# Tuning an antibody Fv against S100-A4

The antibody covered a largely hydrophobic, phenylalanine-rich surface of bird (Neognathae) S100-A4, formed by helices and adjoining loops and edged with polar and acidic residues. All structures and binding effects described here were computed, not measured.

Target sequence: MACPLEQALAVMVTTFHKYSGKEGDKYKLSKAELKELLNKELPIFGSKQMDEVEFKRLVNDLDHNKDSEVDFKEYACFLACITMGFNEFFKDGPTKQPRKK

Starting Fv: VH: EVQLVESGGGLVQPGGSLRLSCVASGLISDFYGMSWVRQAPGKGLEWVSAISIFGGGTYYSDSVKGRFTISRDSSMNTLYLQMDSLRVEDTAVYFCARDQFFIRLSRMRITLTIAYWGQGTLVTVSS VL: QSVVTQPPSVSAAPGQKVTISCSGGSFNIGSYDVSWYQQLPGTAPKLLIYDDDARRSGIPDRFSGSKSGTSATLDITGLQTGDEADYYCGTRDRSHYTEVFGGGTKLTVL

This is the structural model for those sequences.
């Protein structure tokens, strides 16, 4: 049995490829493929939570190289951003002790 | 589309108890923060209680801490507010609310902001 | 008796601009995420602005938010009679799930 963190990394990679290359020779997500990926795999950011204007803005922010598609690097950065954002909400409030050093 | 429907309001005597329910339609999971916000007649909005994303924690305003208990049954898409030891000043319309994640990638940042509101349920505490 | 202060009312004629402030006194609003809500008579609040200055999808660009120093501001330009409502700022600490609403501002369009 793979360790949970190793499994999580593998799922992140296989999930991208599940949606990106229907032809098998393409390793980028179109806008439509990204929308499907979010709706099926990350519904917290899917079309029930994000309207078309917000989604277009997200795609524009992800598409650093301006080719109107999302490559794996951009996808990985997106997941990192989400992970860092979620980490900010794990604080339990004033009962936690700050580190001294 | 997310819709929130509150129920359980009514007339109750001081010292009494009520349980409010909020049934959500649409996609709801432990990932969404949810809260109760109240509005006394003719007054402004007052945040009452929240339950965090991931189902990790509960938070209360000082005015209700120790008397109210927020909980969530994610399998039934339902948020609850158990209100005990009710006081006249608890009289208000109680809104169920749900957070939305908003992403600002240029700043590498996510914010969590109340984006969905129910229509409210009236709680009247009087003798 | 909110620790976040808004003027109780503002008014202006159709087509004009209003500015609604949100300040904390000793509560340092600059350290908090600011949101703005519109509440039409008899309805639930509606989110207009999040993260200080970001407009919710579907909100006209005549609504704008900003934050500077110890205060935040909602500007409404090109006033319409349909803008007549109560407006609330909400402040949220990123390290907590608590929120503090301003006392509310009644906008009257004369």
């Amino acid at each position: 049995m793979a360790c949970p963190l190793e499994q999580a990394l593998a799922v992140m990679v296989t999930t991208f490829h599940k949606y990106s290359g229907k032809e098998g020779d393409k390793y980028k997500l179109s806008k439509a493929e990204l929308k499907e990926l979010l709706n099926k795999e990350l519904p917290i950011f899917g079309s029930k939570q994000m309207d078309e204007v917000e989604f277009k803005r997200l795609v524009n922010d992800l598409d650093h190289n301006k080719d109107s598609e999302v490559d794996f690097k951009e996808y990985a950065c997106f997941l990192a951003c989400i992970t860092m954002g979620f980490n900010e909400f794990f604080k339990d409030g004033p009962t936690k002790q700050p580190r001294k050093k | 589309e997310v819709q929130l429907v509150e129920s359980g309001g009514g007339l109750v005597q001081p010292g009494g108890s009520l349980r409010l329910s909020c049934v959500a339609s649409g996609l709801i999971s432990d990932f969404y923060g949810m809260s109760w916000v109240r509005q006394a007649p003719g007054k402004g909005l007052e945040w009452v209680s929240a339950i965090s994303i991931f189902g990790g924690g509960t938070y209360y305003s000082d005015s209700v801490k120790g008397r109210f208990t927020i909980s969530r049954d994610s399998s039934m898409n339902t948020l609850y507010l158990q209100m005990d030891s009710l006081r006249v000043e608890d009289t208000a319309v109680y809104f169920c609310a749900r957070d939305q994640f908003f992403i600002r990638l240029s700043r590498m940042r996510i914010t969590l902001t109340i984006a969905y509101w129910g229509q409210g349920t009236l709680v009247t505490v009087s003798s | 008796q909110s620790v976040v202060t808004q003027p109780p009312s503002v008014s202006a004629a159709p087509g004009q601009k209003v500015t609604i402030s949100c300040s904390g006194g000793s509560f340092n609003i600059g350290s908090y995420d600011v949101s703005w809500y519109q509440q039409l008579p008899g309805t639930a609040p509606k989110l207009l602005i999040y993260d200080d200055d970001a407009r919710r999808s579907g909100i006209p660009d005549r609504f704008s938010g900003s934050k500077s120093g110890t205060s935040a501001t909602l500007d409404i330009t090109g006033l319409q009679t349909g803008d007549e409502a109560d407006y609330y700022c909400g402040t949220r600490d990123r390290s907590h799930y608590t929120e503090v609403f301003g006392g509310g501002t009644k906008l009257t369009v004369l």

Numbering is sequential along each chain. Antibody residues are marked VH or VL, and unmarked residues belong to the target. Each design was compared with the baseline, the best design up to that point.

## 1. VH F31L + R98K + L105D

VH Phe31 lay against Ile44 and Phe86, VH Arg98 hydrogen-bonded to Gln49, and VH Leu105 sat among Leu58, Asp61, Leu62, Phe78 and Cys81. The predicted consequence was impaired binding.

No reliable binding mode emerged. A carboxylate in a greasy pocket beside Asp61 was plausibly costly, though the other mutations may have contributed.

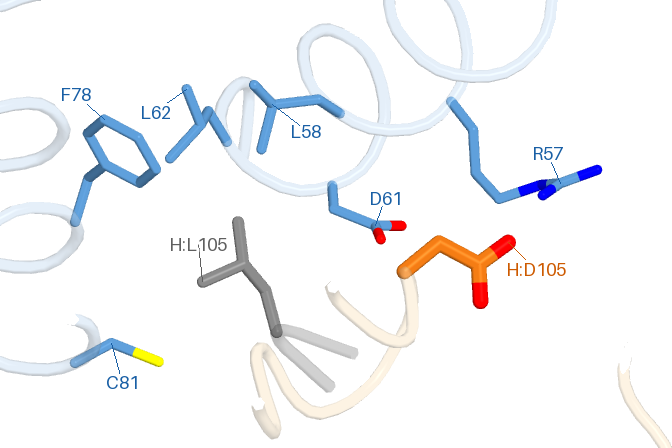
VH L105D overlaid on the earlier pose near Leu58, Asp61 and Phe78, with the old side chain gray, the new one orange and target residues blue. Only one of the repeated predictions is pictured each time, with dashes for its possible hydrogen bonds; a bond that most other predictions lack is treated as absent in the text.

## 2. VL S95H

VL Ser95 only grazed Lys91. Modelling suggested unchanged binding, and the baseline stayed.

The histidine hydrogen-bonded to Lys91 through its backbone, and small contacts came and went elsewhere. Such a bond at the rim, competing with water, may be worth little.

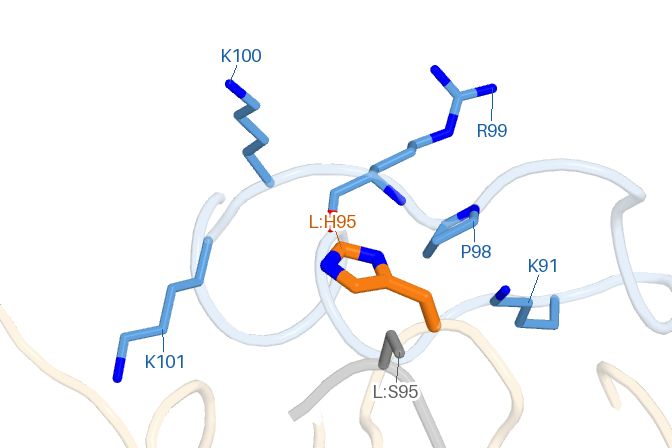
VL S95H near Lys91.

## 3. VH L105N

VH Leu105 occupied the pocket lined by Leu58, Leu62, Phe78 and Cys81. Against the baseline, the computed outcome was positive, and the mutation was kept.

Asparagine traded that packing for a hydrogen bond to the Asp61 backbone. VH Val2 and VH Arg98 gained contacts with Gln49, and VH Phe102 with Glu54, while VH Gln100 lost its bond to Gln49. The benefit may have come partly from this wider rearrangement.

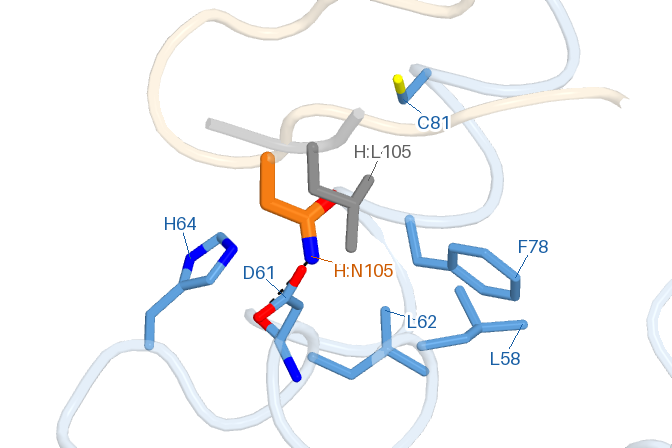
VH L105N among Leu58, Asp61, Leu62 and Phe78.

## 4. VH N105M

VH Asn105 hydrogen-bonded to the Asp61 backbone. The mutation was predicted to leave binding essentially as it was, so asparagine stayed.

Methionine refilled the pocket, and the rearrangement around Gln49 and Glu54 reversed. The polar and hydrophobic arrangements seemed evenly matched here.

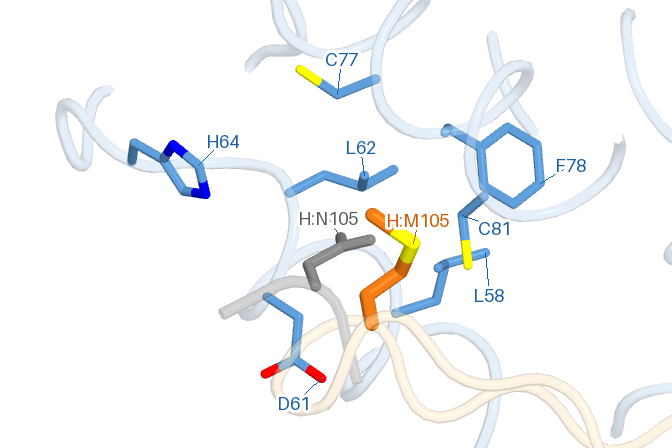
VH N105M among Leu58, Leu62, Phe78 and Cys81.

## 5. VH F31W + I103Q + Y116K

VH Phe31 touched Ile44 and Phe86, VH Ile103 rested against Phe45 and Phe78, and VH Tyr116 bonded to the Asp51 backbone. Introduced together, the mutations were a large predicted setback.

The complex could not be modelled reliably. Placing a polar amide between aromatic rings is one possible cause, but it was not tested alone.

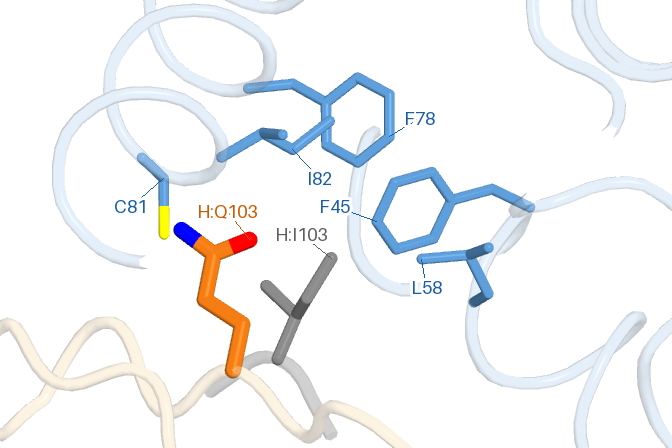
VH I103Q overlaid on the earlier pose near Phe45 and Phe78.

## 6. VH Q100R + VH I110L + VL H96F

VH Gln100 brushed Gln49 and Met50, VH Ile110 touched Gly85, and VL His96 had no stable partner. In predicted binding, this design improved on the baseline and replaced it.

The antibody settled differently. VH Arg100 formed a salt bridge with Glu54 and bonded to the Gln49 backbone. VH Leu110 nestled among Phe45, Ile82, Gly85, Phe86 and Phe89. VL Phe96 met Phe89 and bonded to Asp92 through its backbone. Both charge pairing and fuller hydrophobic burial could have helped, and no single mutation can take the credit.

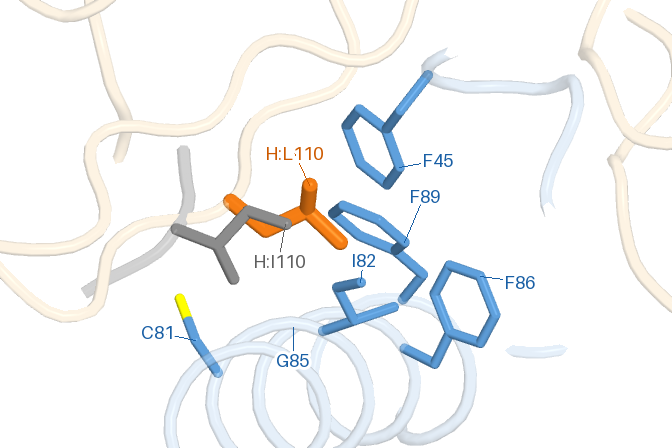
VH I110L among Phe45, Ile82, Gly85, Phe86 and Phe89.

## 7. VH N105M

In the new pose, VH Asn105 leaned against Leu62. What followed was a predicted enhancement, and methionine was carried forward.

It reached Leu62, Cys77, Phe78 and Cys81. Asparagine no longer had its Asp61 hydrogen bond to give up, which may explain why a previously neutral mutation now helped. A mutation can be worth retesting once its surroundings have changed.

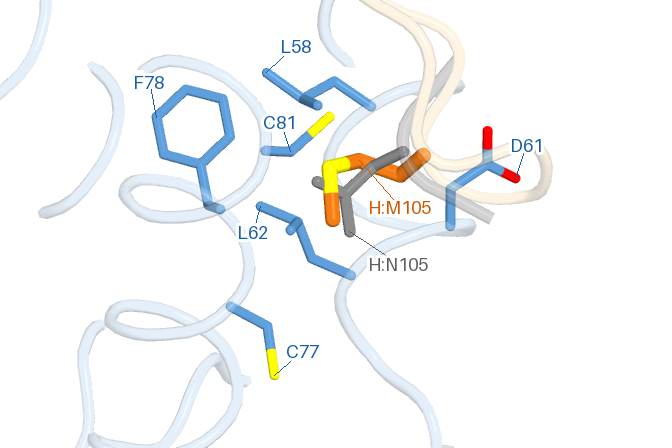
VH N105M among Leu62, Cys77, Phe78 and Cys81.

## 8. VH F102K + VH L110W + VL F27D

VH Phe102 skimmed Glu54, VH Leu110 filled the hollow around Gly85, and VL Phe27 had no lasting contact. The calculations suggested much poorer binding, so the design was dropped.

The lysine paired with Glu54, but the antibody moved, and the tryptophan lay toward Cys81 and Met84, away from Phe45, Ile82 and Phe86. Its ring was probably too bulky for leucine's place.

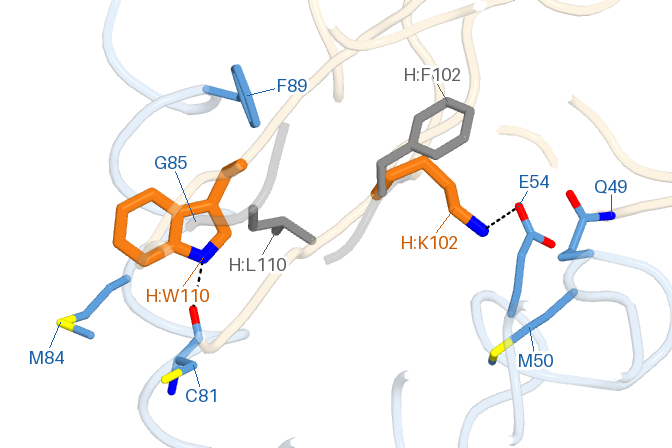
VH L110W and F102K with Glu54, Cys81, Met84 and Phe89.

## 9. VH F54H + R98K + L110A

VH Phe54 contacted Phe86 and Phe90, VH Arg98 bonded to Gln49, and VH Leu110 sat over Gly85. The computed outcome was negative, leaving the baseline in place.

Histidine kept only Phe90, lysine let go of Gln49, and alanine hardly reached the target. VL hydrogen bonds to Asp92 also disappeared. The smaller side chains probably left hydrophobic surface uncovered.

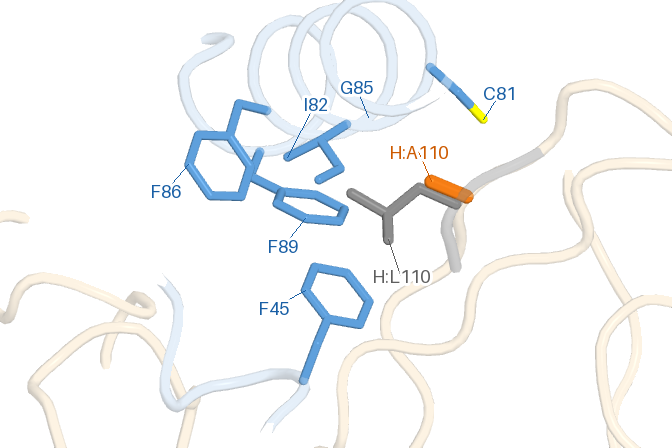
VH L110A near Phe45, Cys81, Gly85 and Phe86.

## 10. VH R98K + VH F102S + VL S26G

VH Arg98 bonded to Gln49, VH Phe102 grazed Glu54, and VL Ser26 had no regular partner. Together, the mutations sharply reduced predicted binding and were discarded.

Neither lysine nor serine made more than glancing contact. The antibody repositioned, losing the VH Tyr32 contact with Ile44 and VL bonds to Asp92. Lysine preserved the charge but perhaps lacked arginine's reach and hydrogen-bonding geometry.

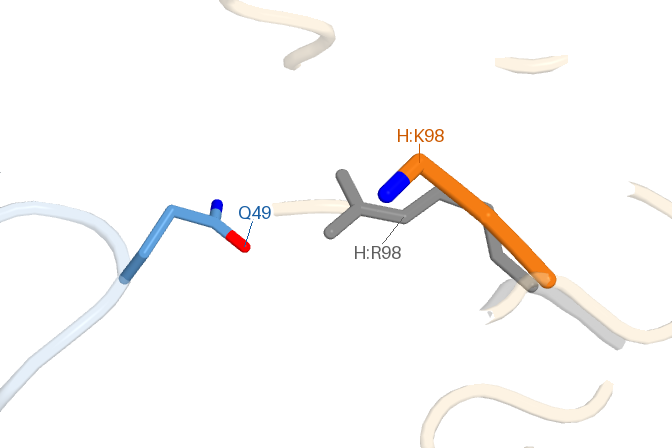
VH R98K beside Gln49.

## 11. VH L110F + VL S95A + VL Y97Q

VH Leu110 filled its hollow, VL Ser95 touched Asp92, and VL Tyr97 bonded to the Phe89 backbone while lying against Asp92 and Gly93. This combination was a major setback for modelled binding and was set aside.

VH Phe110 kept most of leucine's partners but lost Phe89. VL Ala95 disengaged, VL Gln97 bonded to the Gly93 backbone instead, and VL Phe96 lost Phe89 and its Asp92 bond. The weakened hold around Phe89 was a likely cause.

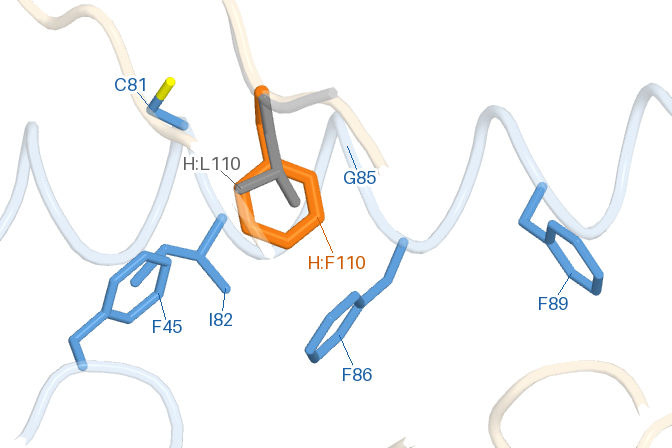
VH L110F among Phe45, Ile82, Gly85 and Phe86.

## 12. VL S31M

VL Ser31 had no persistent target contact. In predicted binding, the mutation was neither a gain nor a loss, and it was not kept.

Methionine found no partner either, so its extra hydrophobic surface presumably went unused.

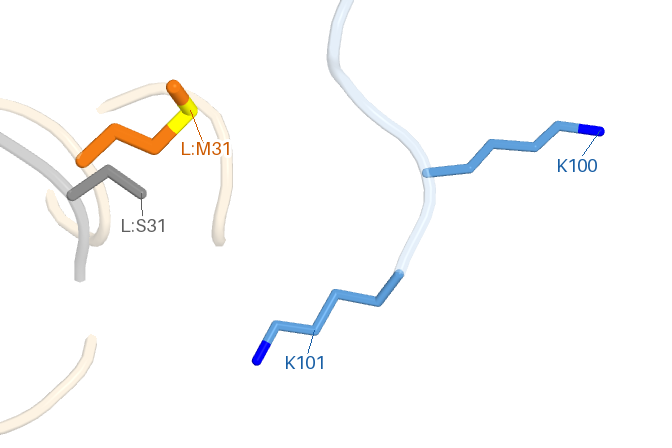
VL S31M with Lys100 and Lys101.

## 13. VH R100Q + VH M105L + VL F96G

VH Arg100 paired with Glu54, VH Met105 filled the Phe78 pocket, and VL Phe96 engaged Phe89 and Asp92. The predicted result was severe impairment, and the baseline stood.

Glutamine kept the Gln49 backbone bond but could not form the salt bridge. Leucine still occupied the pocket, whereas glycine abandoned Phe89 and Asp92, and neighbouring VL hydrogen bonds vanished. Losing the charge pair and the aromatic ring probably mattered most.

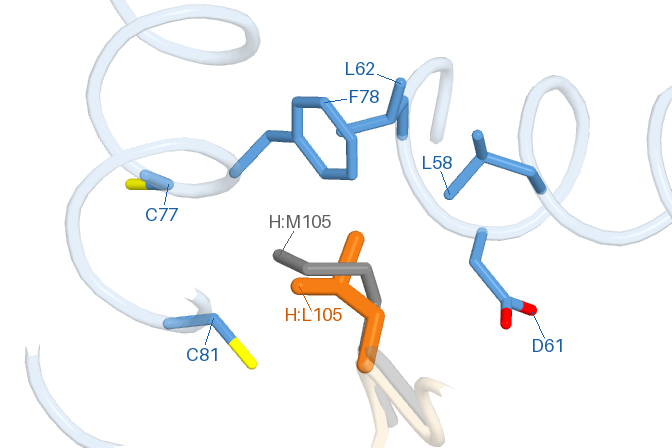
VH M105L among Leu58, Leu62, Phe78 and Cys81.

## 14. VH F31Y + Y32D + L110I

VH Phe31 and VH Tyr32 covered Ile44, the former also touching Phe86, while VH Leu110 spanned Phe45 to Phe89. Modelling pointed to poorer binding, so nothing was carried forward.

Both new CDR-H1 residues left Ile44, and isoleucine missed Phe45 and Phe86. Added polarity may have suited the Ile44 patch poorly, and isoleucine's branching may have limited its reach.

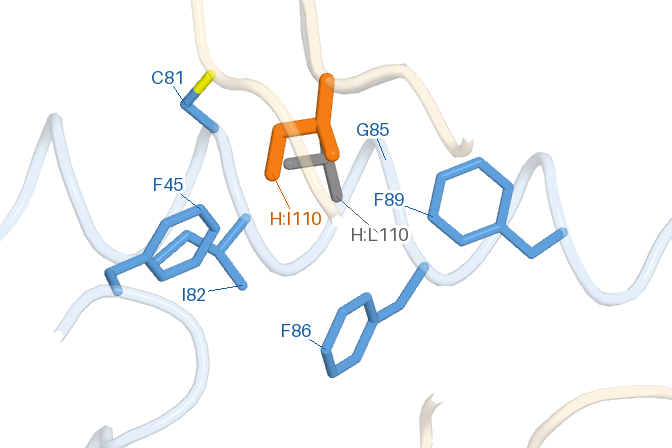
VH L110I near Cys81, Ile82 and Phe89.

## 15. VH M108F + VH R109W + VL S95Q

VH Met108 rested against Cys81, VH Arg109 brushed the same residue, and VL Ser95 touched Asp92. The computed comparison was unfavorable, and the baseline remained.

Phenylalanine reached Ala80, Cys81 and Met84, and tryptophan met Arg99, but glutamine only skimmed Asp92. The antibody moved and lost VL hydrogen bonds to Asp92, which may have outweighed the added packing.

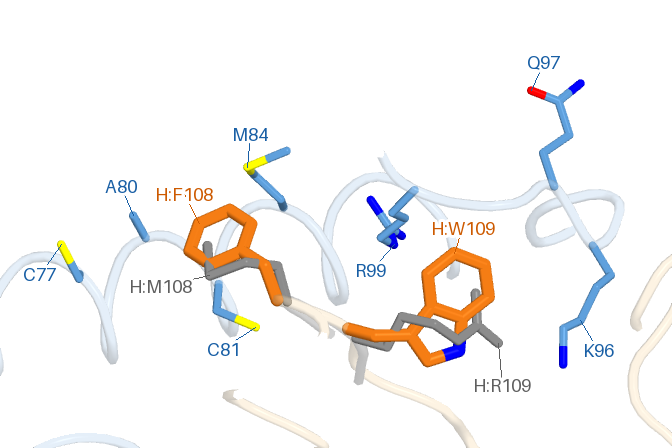
VH M108F and R109W with Ala80, Cys81, Met84 and Arg99.

## 16. VH Y32N + F102Y + I103G

VH Tyr32 touched Ile44, VH Phe102 grazed Glu54, and VH Ile103 lay against Phe45, Phe78 and Cys81. The mutations greatly reduced predicted binding and were not adopted.

Tyrosine behaved much like phenylalanine, but asparagine left Ile44 and glycine gave up nearly all of isoleucine's packing. VH Phe31 also lost Ile44, and VH Phe101 lost Phe45. A cavity and a floppier CDR-H3 could explain this spreading loss.

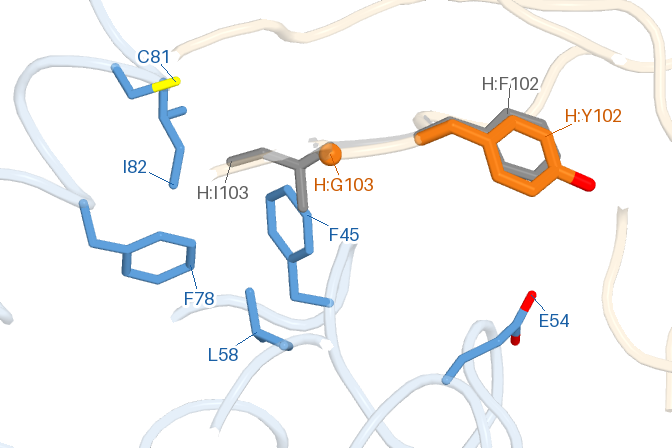
VH I103G and F102Y with Phe45, Glu54, Phe78 and Cys81.

## 17. VL F27S

VL Phe27 made no sustained target contact. The mutation was a neutral change for predicted binding, and the baseline was retained.

Serine was equally unengaged, suggesting that this position contributed little to the interface.

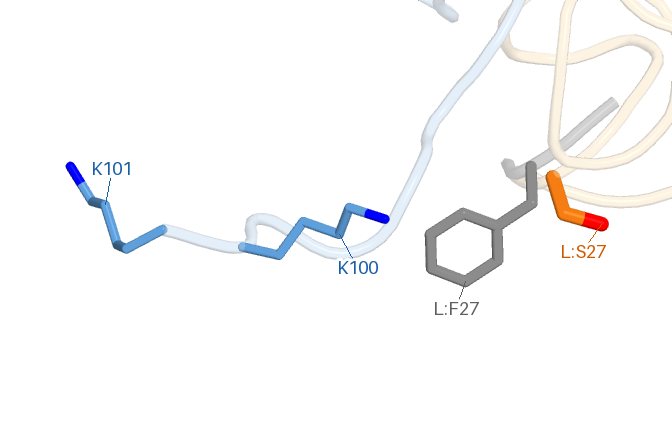
VL F27S with Lys100 and Lys101.

## The resulting antibody

Design 7 was the best overall, differing from the start by VH Q100R + VH L105M + VH I110L + VL H96F. Its predicted binding was far better than that of the starting Fv, although confidence in the modelled interface was only moderate.

Final Fv: VH: EVQLVESGGGLVQPGGSLRLSCVASGLISDFYGMSWVRQAPGKGLEWVSAISIFGGGTYYSDSVKGRFTISRDSSMNTLYLQMDSLRVEDTAVYFCARDRFFIRMSRMRLTLTIAYWGQGTLVTVSS VL: QSVVTQPPSVSAAPGQKVTISCSGGSFNIGSYDVSWYQQLPGTAPKLLIYDDDARRSGIPDRFSGSKSGTSATLDITGLQTGDEADYYCGTRDRSFYTEVFGGGTKLTVL

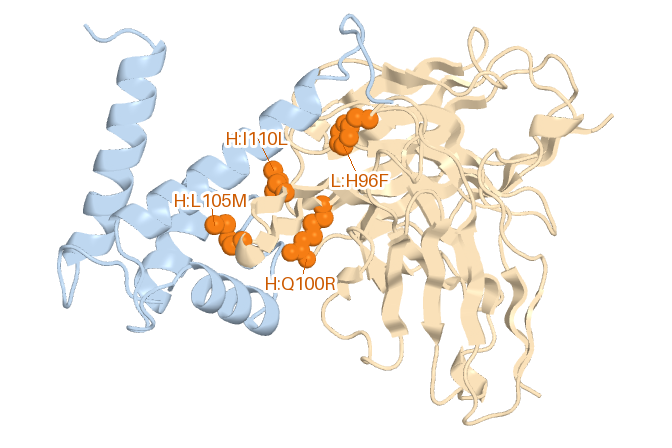
The final complex, with the target pale blue, the antibody pale orange and the mutated side chains as orange spheres.

## What this target wants from a binder

The predictions favored a hydrophobic CDR-H3 covering the Phe45, Phe78, Phe86 and Phe89 surface. VH Phe101, never mutated, and VH Ile103 lay at its center. VH position 105 did best with flexible methionine in the final pose, although asparagine had matched it earlier. At VH position 110, designs with leucine outperformed those with smaller, bulkier or differently branched residues. Aromatic VH Phe31, VH Tyr32 and VH Phe54 covered Ile44, Phe86 and Phe90.

At the rim, the models favored arginine at VH positions 98 and 100, facing Gln49 and Glu54, and aromatic VL Phe96 and VL Tyr97 beside Phe89 and Asp92. Most of these preferences came from combined mutations and remain tentative.

The predictions argued against charge in the Phe78 pocket, polar or tiny replacements at VH positions 32 and 103, and added bulk that displaces the antibody. Losing VL hydrogen bonds to Asp92 repeatedly accompanied poorer predicted binding, while single mutations at noncontacting positions offered no gain.